User: What surface does this minibinder cover on its target, an NTPase from Chitinophagaceae?

Target sequence: MSIVIFSMPVHSGKTTLLMHWCKQQKNVQGILMPDINGQRMFLNIATQQIFPAQCMDSNTNKELISIGKYYFFADTFKKANNILLQALGANPEWLVIDEIGKLELQGKGFYESVKLIIDYYRNSDRKLLLVVRDSLVKEVVDFFGVKHFALIHKL

Starting binder sequence: NPFGEPLFTAEANGVTAEFYDEDNDLDDIKDLYKAFLDLVAGLSDADIDSIKVNKDDAPAFLKQ

Backbone model:
Amino acid sequence: MSIVIFSMPVHSGKTTLLMHWCKQQKNVQGILMPDINGQRMFLNIATQQIFPAQCMDSNTNKELISIGKYYFFADTFKKANNILLQALGANPEWLVIDEIGKLELQGKGFYESVKLIIDYYRNSDRKLLLVVRDSLVKEVVDFFGVKHFALIHKL
Amino acid sequence: NPFGEPLFTAEANGVTAEFYDEDNDLDDIKDLYKAFLDLVAGLSDADIDSIKVNKDDAPAFLKQ
Repeated sequence: MSIVIFSMPVHSGKTTLLMHWCKQQKNVQGILMPDINGQRMFLNIATQQIFPAQCMDSNTNKELISIGKYYFFADTFKKANNILLQALGANPEWLVIDEIGKLELQGKGFYESVKLIIDYYRNSDRKLLLVVRDSLVKEVVDFFGVKHFALIHKL
Repeated sequence: NPFGEPLFTAEANGVTAEFYDEDNDLDDIKDLYKAFLDLVAGLSDADIDSIKVNKDDAPAFLKQ
């Protein structure tokens, strides 16, 4: 069983580093969340497709999920959750989820897929990589009941 | 205490790891250690010259 929690300082080029790391892995699937032109995006690791996560339009009719001053599309989060569940079904060597944070601690964002994925990885010989900010690691571990893990930092 | 203190720590190439396992299962700890090595190798692009392990209660497989 290998649940790995990875953390880096804010604004440290984390997503660029993770994209490079993923290219070196033989069999990796999941979701990354790059910032592109000031907008948070979803990246499907398996297909390299990119689609909007953050809503930048104050006048949209689309359903939104909020945290603080930020708004995210509910429908694209649902798409991202479906991608993660499809990745779980493919049983990759590494499954990567970038990032778990305050949305998930409220039962939103990636919560539905991550709950199932963590439960699967309790008894898997495959590797799960969860990206979590340092300030939230203890809360995330407690919230999802993760008792066997490596906490990894790169400065 | 898996939520308070790690079983052990390791460091290589500017990457540090803390290892937690409530049941102290050596096979799970080996798998976590291998996952750490995979991350270090991919994150730094540099060869691993040395690994520092804090060994107060380091697992036996790290001692040979």

Expert: It covers the edge of the target's last strand, H148 to I152, and a neighboring hydrophobic patch around target W21, W94 and L129. The binder's second strand pairs with that edge through backbone hydrogen bonds, while its first helix lies across the patch. All structures and binding effects described here are computed, not measured in a laboratory.

User: The first design changes A to L at position 17 and D to H at position 45. In the strand, A17 grazes target L151 and I152; D45, in a loop, has no lasting contact. What happens?

Expert: Computed binding goes down, so the starting design remains the current lead. L17 rests against target I152 and H45 hydrogen-bonds to target Q25, but the binder shifts and its E22 loses a salt bridge to target K147. The shift may cost more than the new contacts return, though neither change can be blamed alone.

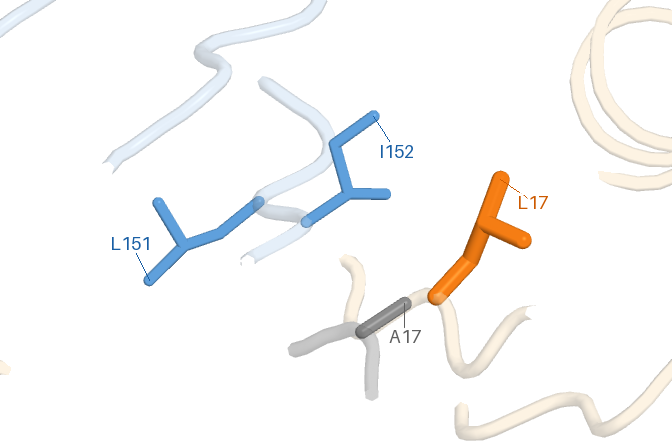
A to L at position 17, with the old side chain gray, the new one orange, and target L151 and I152 blue. The close-ups each come from a single predicted structure, whose polar contacts are dashed; the text goes by what most predictions agree on, which may be fewer bonds.

User: What about F to M at position 19? This strand residue sits against target A150.

Expert: The modelled interaction gets much weaker. Binder M19 touches target M1 instead, the binder moves, and its helix residues L32 and F36 lose contacts. The rigid ring probably helps hold strand and helix in position, which a flexible chain does less well.

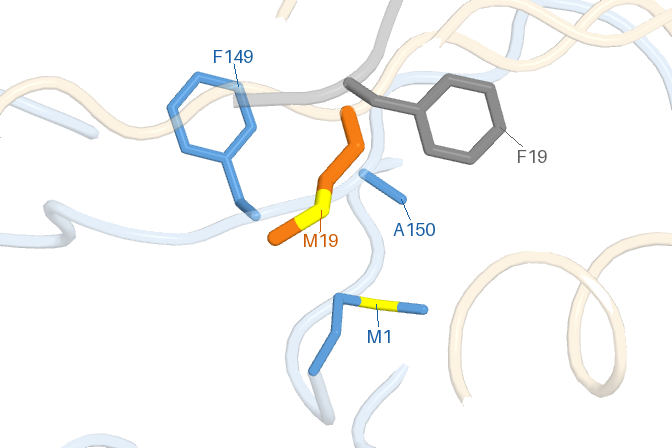
F to M at position 19, with target M1, F149 and A150.

User: Next come G to V at position 14 and D to T at position 21. Loop residue G14 brushes target H153 to L155, and strand residue D21 touches and hydrogen-bonds to target H148.

Expert: This design ranks far worse. It cannot be placed reliably on the target, so its contacts are unknown. Valine may strain a turn that needs glycine's flexibility, or threonine may suit the strand's end poorly; the two effects cannot be separated.

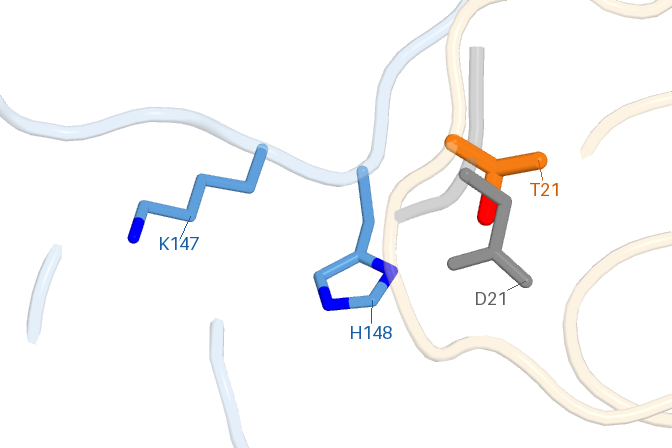
D to T at position 21, overlaid on the earlier design's pose, with target K147 and H148.

User: How about L to T at position 39, where the helix nestles against target W21, W94, L129 and I152?

Expert: That is predicted to weaken binding. T39 makes only a backbone hydrogen bond to target W21, and binder L43 loses target L17 and W21. Threonine is probably too short and polar to fill this hydrophobic patch.

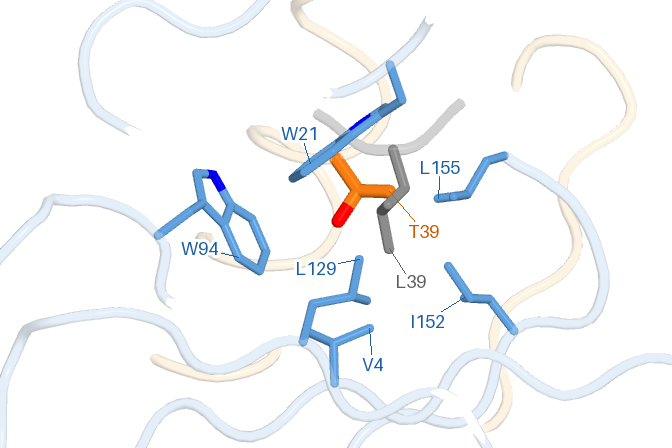
L to T at position 39, with target W21, W94, L129 and I152.

User: Also in the helix, take D to Y at position 28 with A to L at position 35. D28 skims target M1, while A35 meets target W94 and K127.

Expert: The pair is predicted to destabilize the complex. Y28 contacts target M1 and S2, and L35 reaches target W21, W94 and I152. However, binder L39 loses target W21, and the salt bridges to target K127 and K147 disappear. The added bulk may displace contacts that already fit.

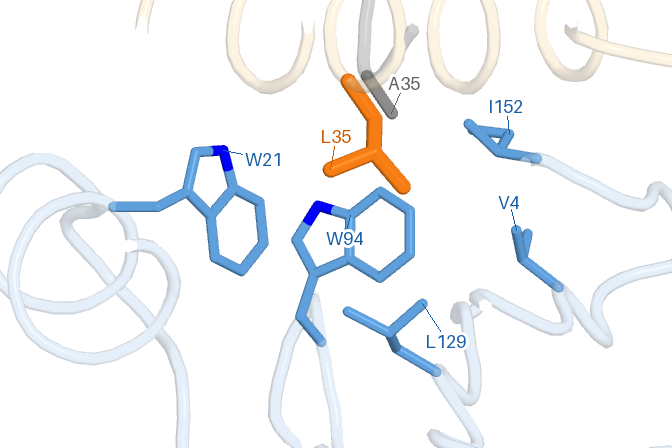
A to L at position 35, with the old binder overlaid on the new pose, near target W21, W94 and I152.

User: What does F to H at position 3 do? This loop residue leans on target V141.

Expert: Computed binding stays about level, and the change is not kept. H3 touches target V141 and F149, so one flat ring seems able to stand in for another.

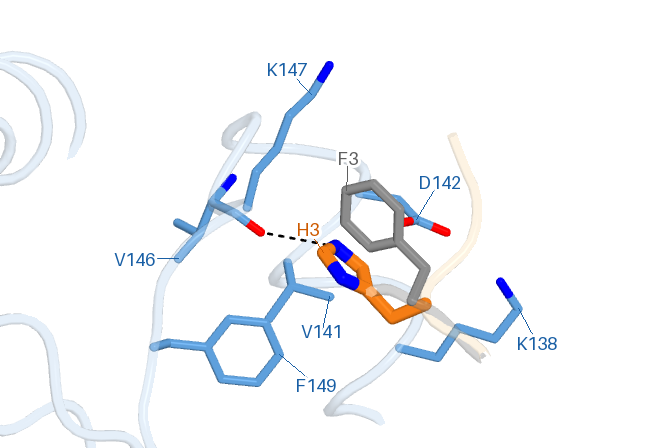
F to H at position 3, with target residues including V141 and F149.

User: And D to E at position 28, the helix residue that only just reaches target M1?

Expert: This is predicted to strengthen binding, and the design becomes the current lead. E28 lies against target H148, which gives up its hydrogen bond to binder D21 and its contact with binder D23. The extra methylene probably supplies useful reach while preserving the charge.

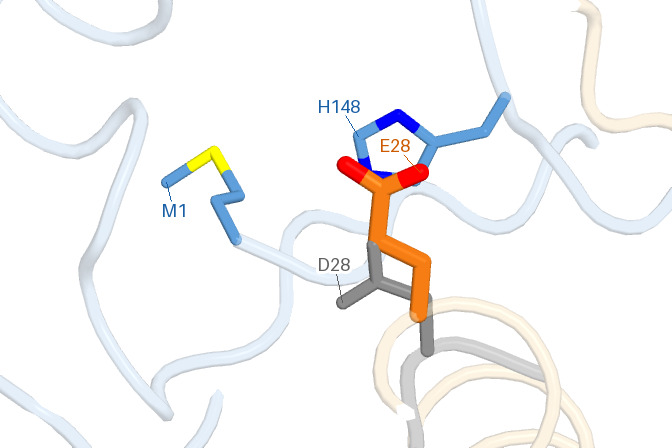
D to E at position 28, with target M1 and H148.

User: Building on that, what about G to D at position 4, a loop site with no consistent target contact?

Expert: It ranks about the same and is not carried forward. D4 grazes target K138, which loses its contacts with binder P2 and F3, while F3 picks up target K147. No salt bridge forms, and the small exchanges may cancel.

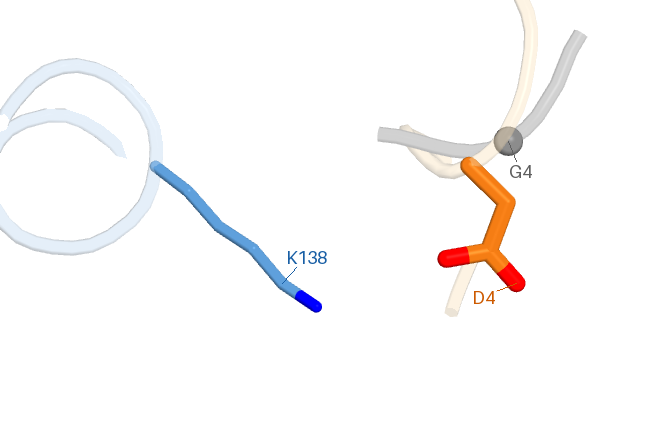
G to D at position 4, with target K138.

User: Suppose the change is F to L at position 19, replacing the ring that meets target A150.

Expert: Computed binding drops sharply. Like methionine, leucine contacts target M1 in a shifted pose, and here binder F3, V15 and E28 each lose a contact. With two hydrophobic replacements behaving alike, the ring's size and shape appear to matter beyond its greasiness.

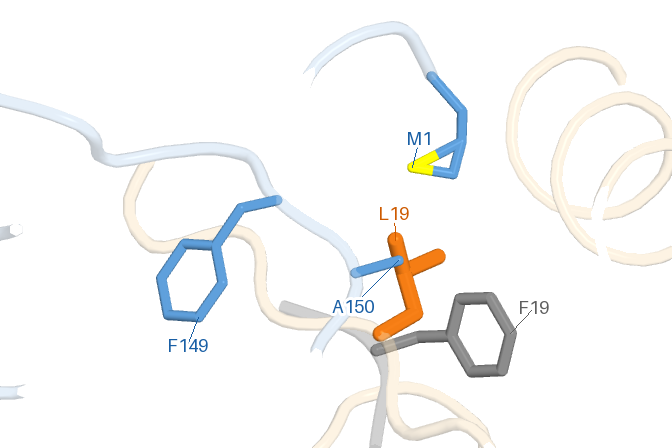
F to L at position 19, with target M1, F149 and A150.

User: What follows from E to Q at position 18? Its backbone pairs with that of target L151.

Expert: The modelled interaction gets weaker. Q18 keeps the same hydrogen bond, so the contacts do not explain the result. Losing the negative charge near the target's lysine- and histidine-bearing end is one possible cause.

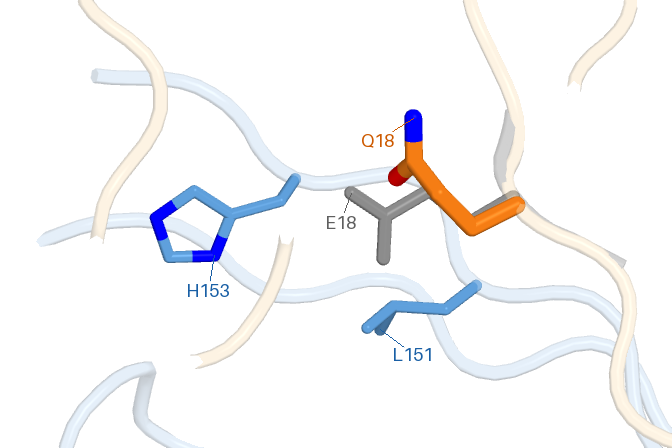
E to Q at position 18, with target L151 and H153.

User: Consider D to S at position 38. This helix residue forms a salt bridge with target K127, touches and hydrogen-bonds to target W94, and sits near the like charge of target E93.

Expert: Predicted binding is essentially unchanged, so the current lead stands. S38 hydrogen-bonds to target E93 and W94 and touches W94 and K127. Relief from repulsion may offset the lost salt bridge.

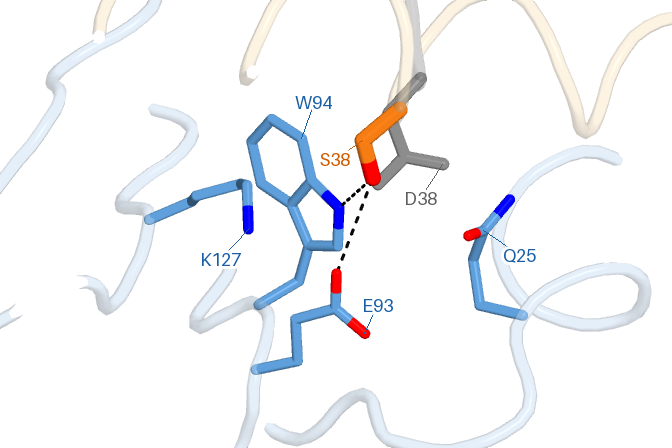
D to S at position 38, with target Q25, E93, W94 and K127.

User: And T to E at position 16? In the current lead, this strand residue has only glancing contact with target L151 to K154.

Expert: The design ranks level with the current lead, which keeps T16. E16 also only skims the target strand, so its side chain probably contributes little.

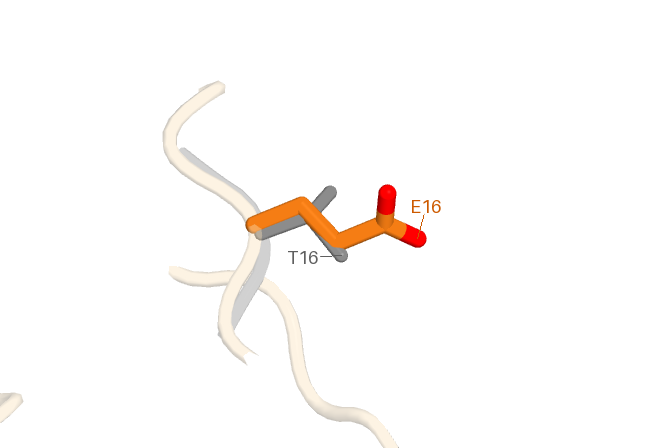
T to E at position 16, with no target residue close enough to draw.

User: How does F to L at position 3 fare? The ring now rests on target V137, K138, V141 and F149.

Expert: Computed binding holds steady, and F3 stays. L3 retains all those partners except target V141. Together with the histidine result, this suggests a tolerant site that accepts several fairly large side chains.

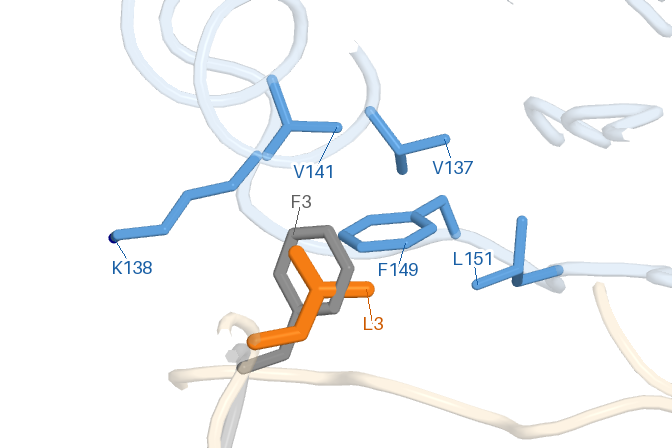
F to L at position 3, with target V137, K138, V141, F149 and L151.

User: What if N to D at position 13 accompanies D to S at position 38? Loop residue N13 has no regular target partner, while D38 sits among target E93, W94 and K127.

Expert: The modelled interaction is about as strong as before, and the pair is not kept. S38 again hydrogen-bonds to target E93 and W94. D13 finds no partner, which probably explains why it adds nothing apparent.

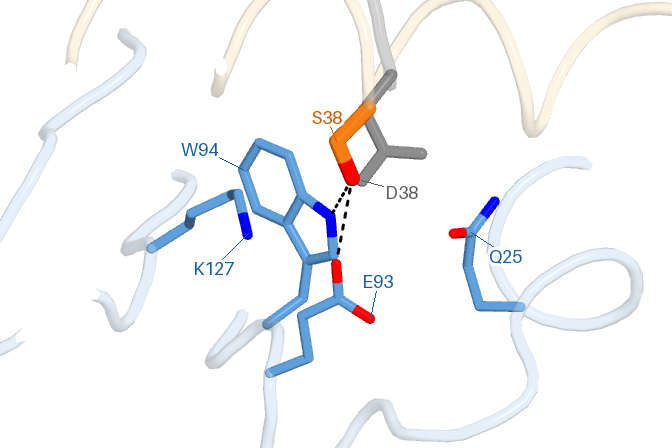
D to S at position 38 in this paired design, with target Q25, E93, W94 and K127.

User: Now take Y to L at position 20 and E to L at position 22. Strand residue Y20 lies over target F149 and L151, and loop residue E22 forms a salt bridge with target K147. Both also pair with the target backbone.

Expert: Together they are predicted to weaken binding. The backbone bonds survive, but L20 no longer reaches target L151 and L22 cannot form a salt bridge. Either loss could be responsible.

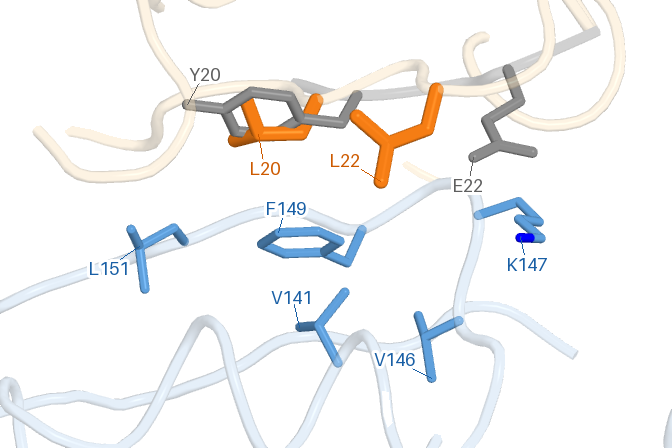
Y to L at position 20 and E to L at position 22, with target residues including K147, F149 and L151.

User: Another design combines D to S at position 38 with K to G at position 55. D38 engages target W94 and K127 beside E93; K55, in a loop, has no persistent target contact.

Expert: Computed binding goes up, making this the current lead. S38 hydrogen-bonds to target W94, binder L43 gains target L155, and G55 has no stable partner. Since serine alone is neutral, glycine appears to matter, by itself or in combination. It might let its loop relax, but the contacts offer no clear explanation.

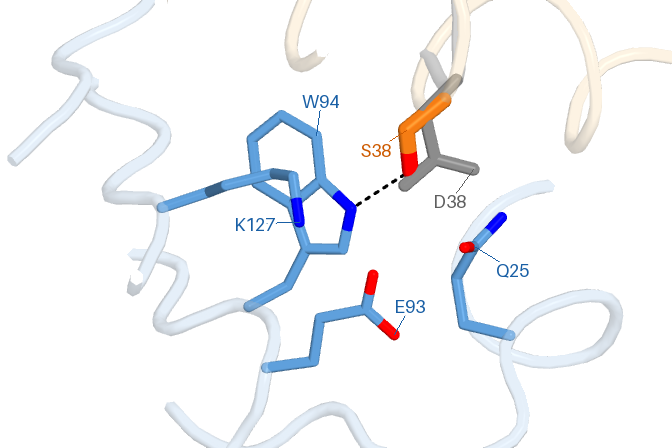
D to S at position 38, shown beside target Q25, E93, W94 and K127.

User: From there, what about E to P at position 18 and E to P at position 22? Their backbones hydrogen-bond to target L151 and K147, respectively.

Expert: These are predicted to destabilize the complex severely, and no trustworthy bound arrangement emerges. Proline lacks an amide hydrogen and restricts the backbone, so one or both changes probably disrupt the strand pairing.

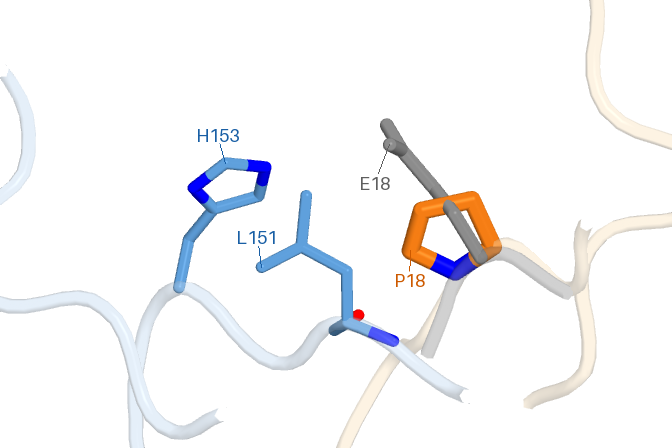
E to P at position 18, overlaid on the earlier design's pose, with target L151 and H153.

User: And P to S at position 59, a loop residue with no sustained target contact?

Expert: It ranks worse. S59 likewise has no regular partner, and new hydrogen bonds from binder D21 and E28 to target H148 do not account for the decline. Proline's rigidity may support the binder's own shape.

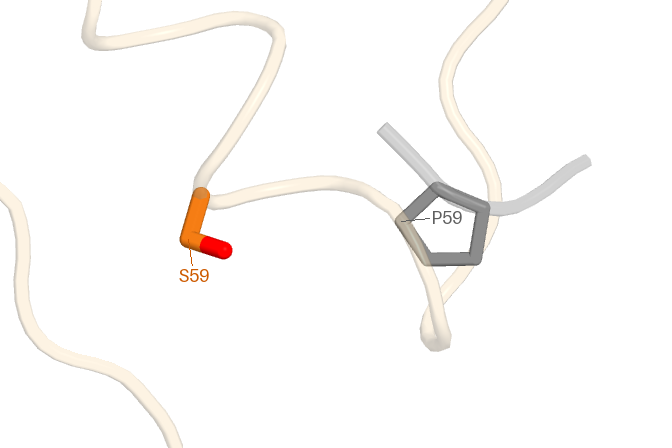
P to S at position 59, with the old binder overlaid on the new pose and no target residue near enough to draw.

User: Which design comes out best overall?

Expert: The one carrying D to E at position 28, D to S at position 38 and K to G at position 55. It ranks far better than the start, and its interface is predicted with confidence.

Its sequence is: NPFGEPLFTAEANGVTAEFYDEDNDLDEIKDLYKAFLSLVAGLSDADIDSIKVNGDDAPAFLKQ

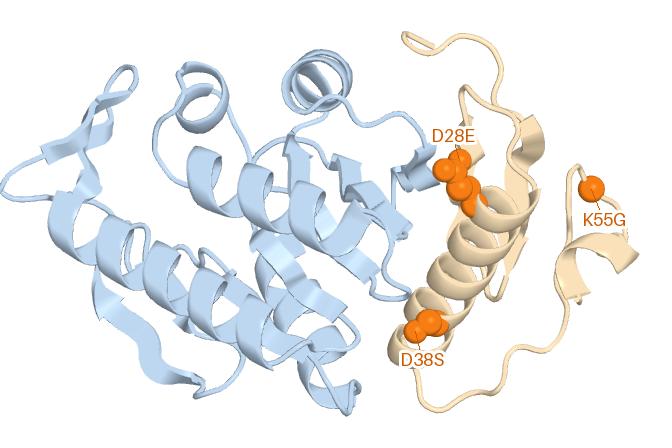
The whole final complex, with the target pale blue, the binder pale orange and side chains that differ from the start as orange spheres.

User: So what does this target want from a binder?

Expert: The predictions favor a strand whose backbone at positions 18, 20 and 22 pairs with target L151, F149 and K147. Along it, they prefer glutamate to glutamine at 18 and strongly prefer phenylalanine at 19, against target A150. Binder Y20 and E22 are worth keeping, though their separate contributions are unresolved and the best design lacks the E22 salt bridge.

On the helix, they favor a hydrophobic side chain such as leucine at 39, filling the patch of target W21, W94, L129 and I152, flanked by binder F36 and L43. Glutamate at 28 reaches target H148. Serine at 38 is tolerated, with a predicted gain only alongside glycine at 55. Binder positions 3, 4 and 16 tolerate the replacements tried.

The predictions argue against prolines along the pairing segment, aliphatic replacements at 19, a small polar residue at 39, and extra bulk at 28 and 35 together. They also favor keeping binder P59, even though it lies outside the interface.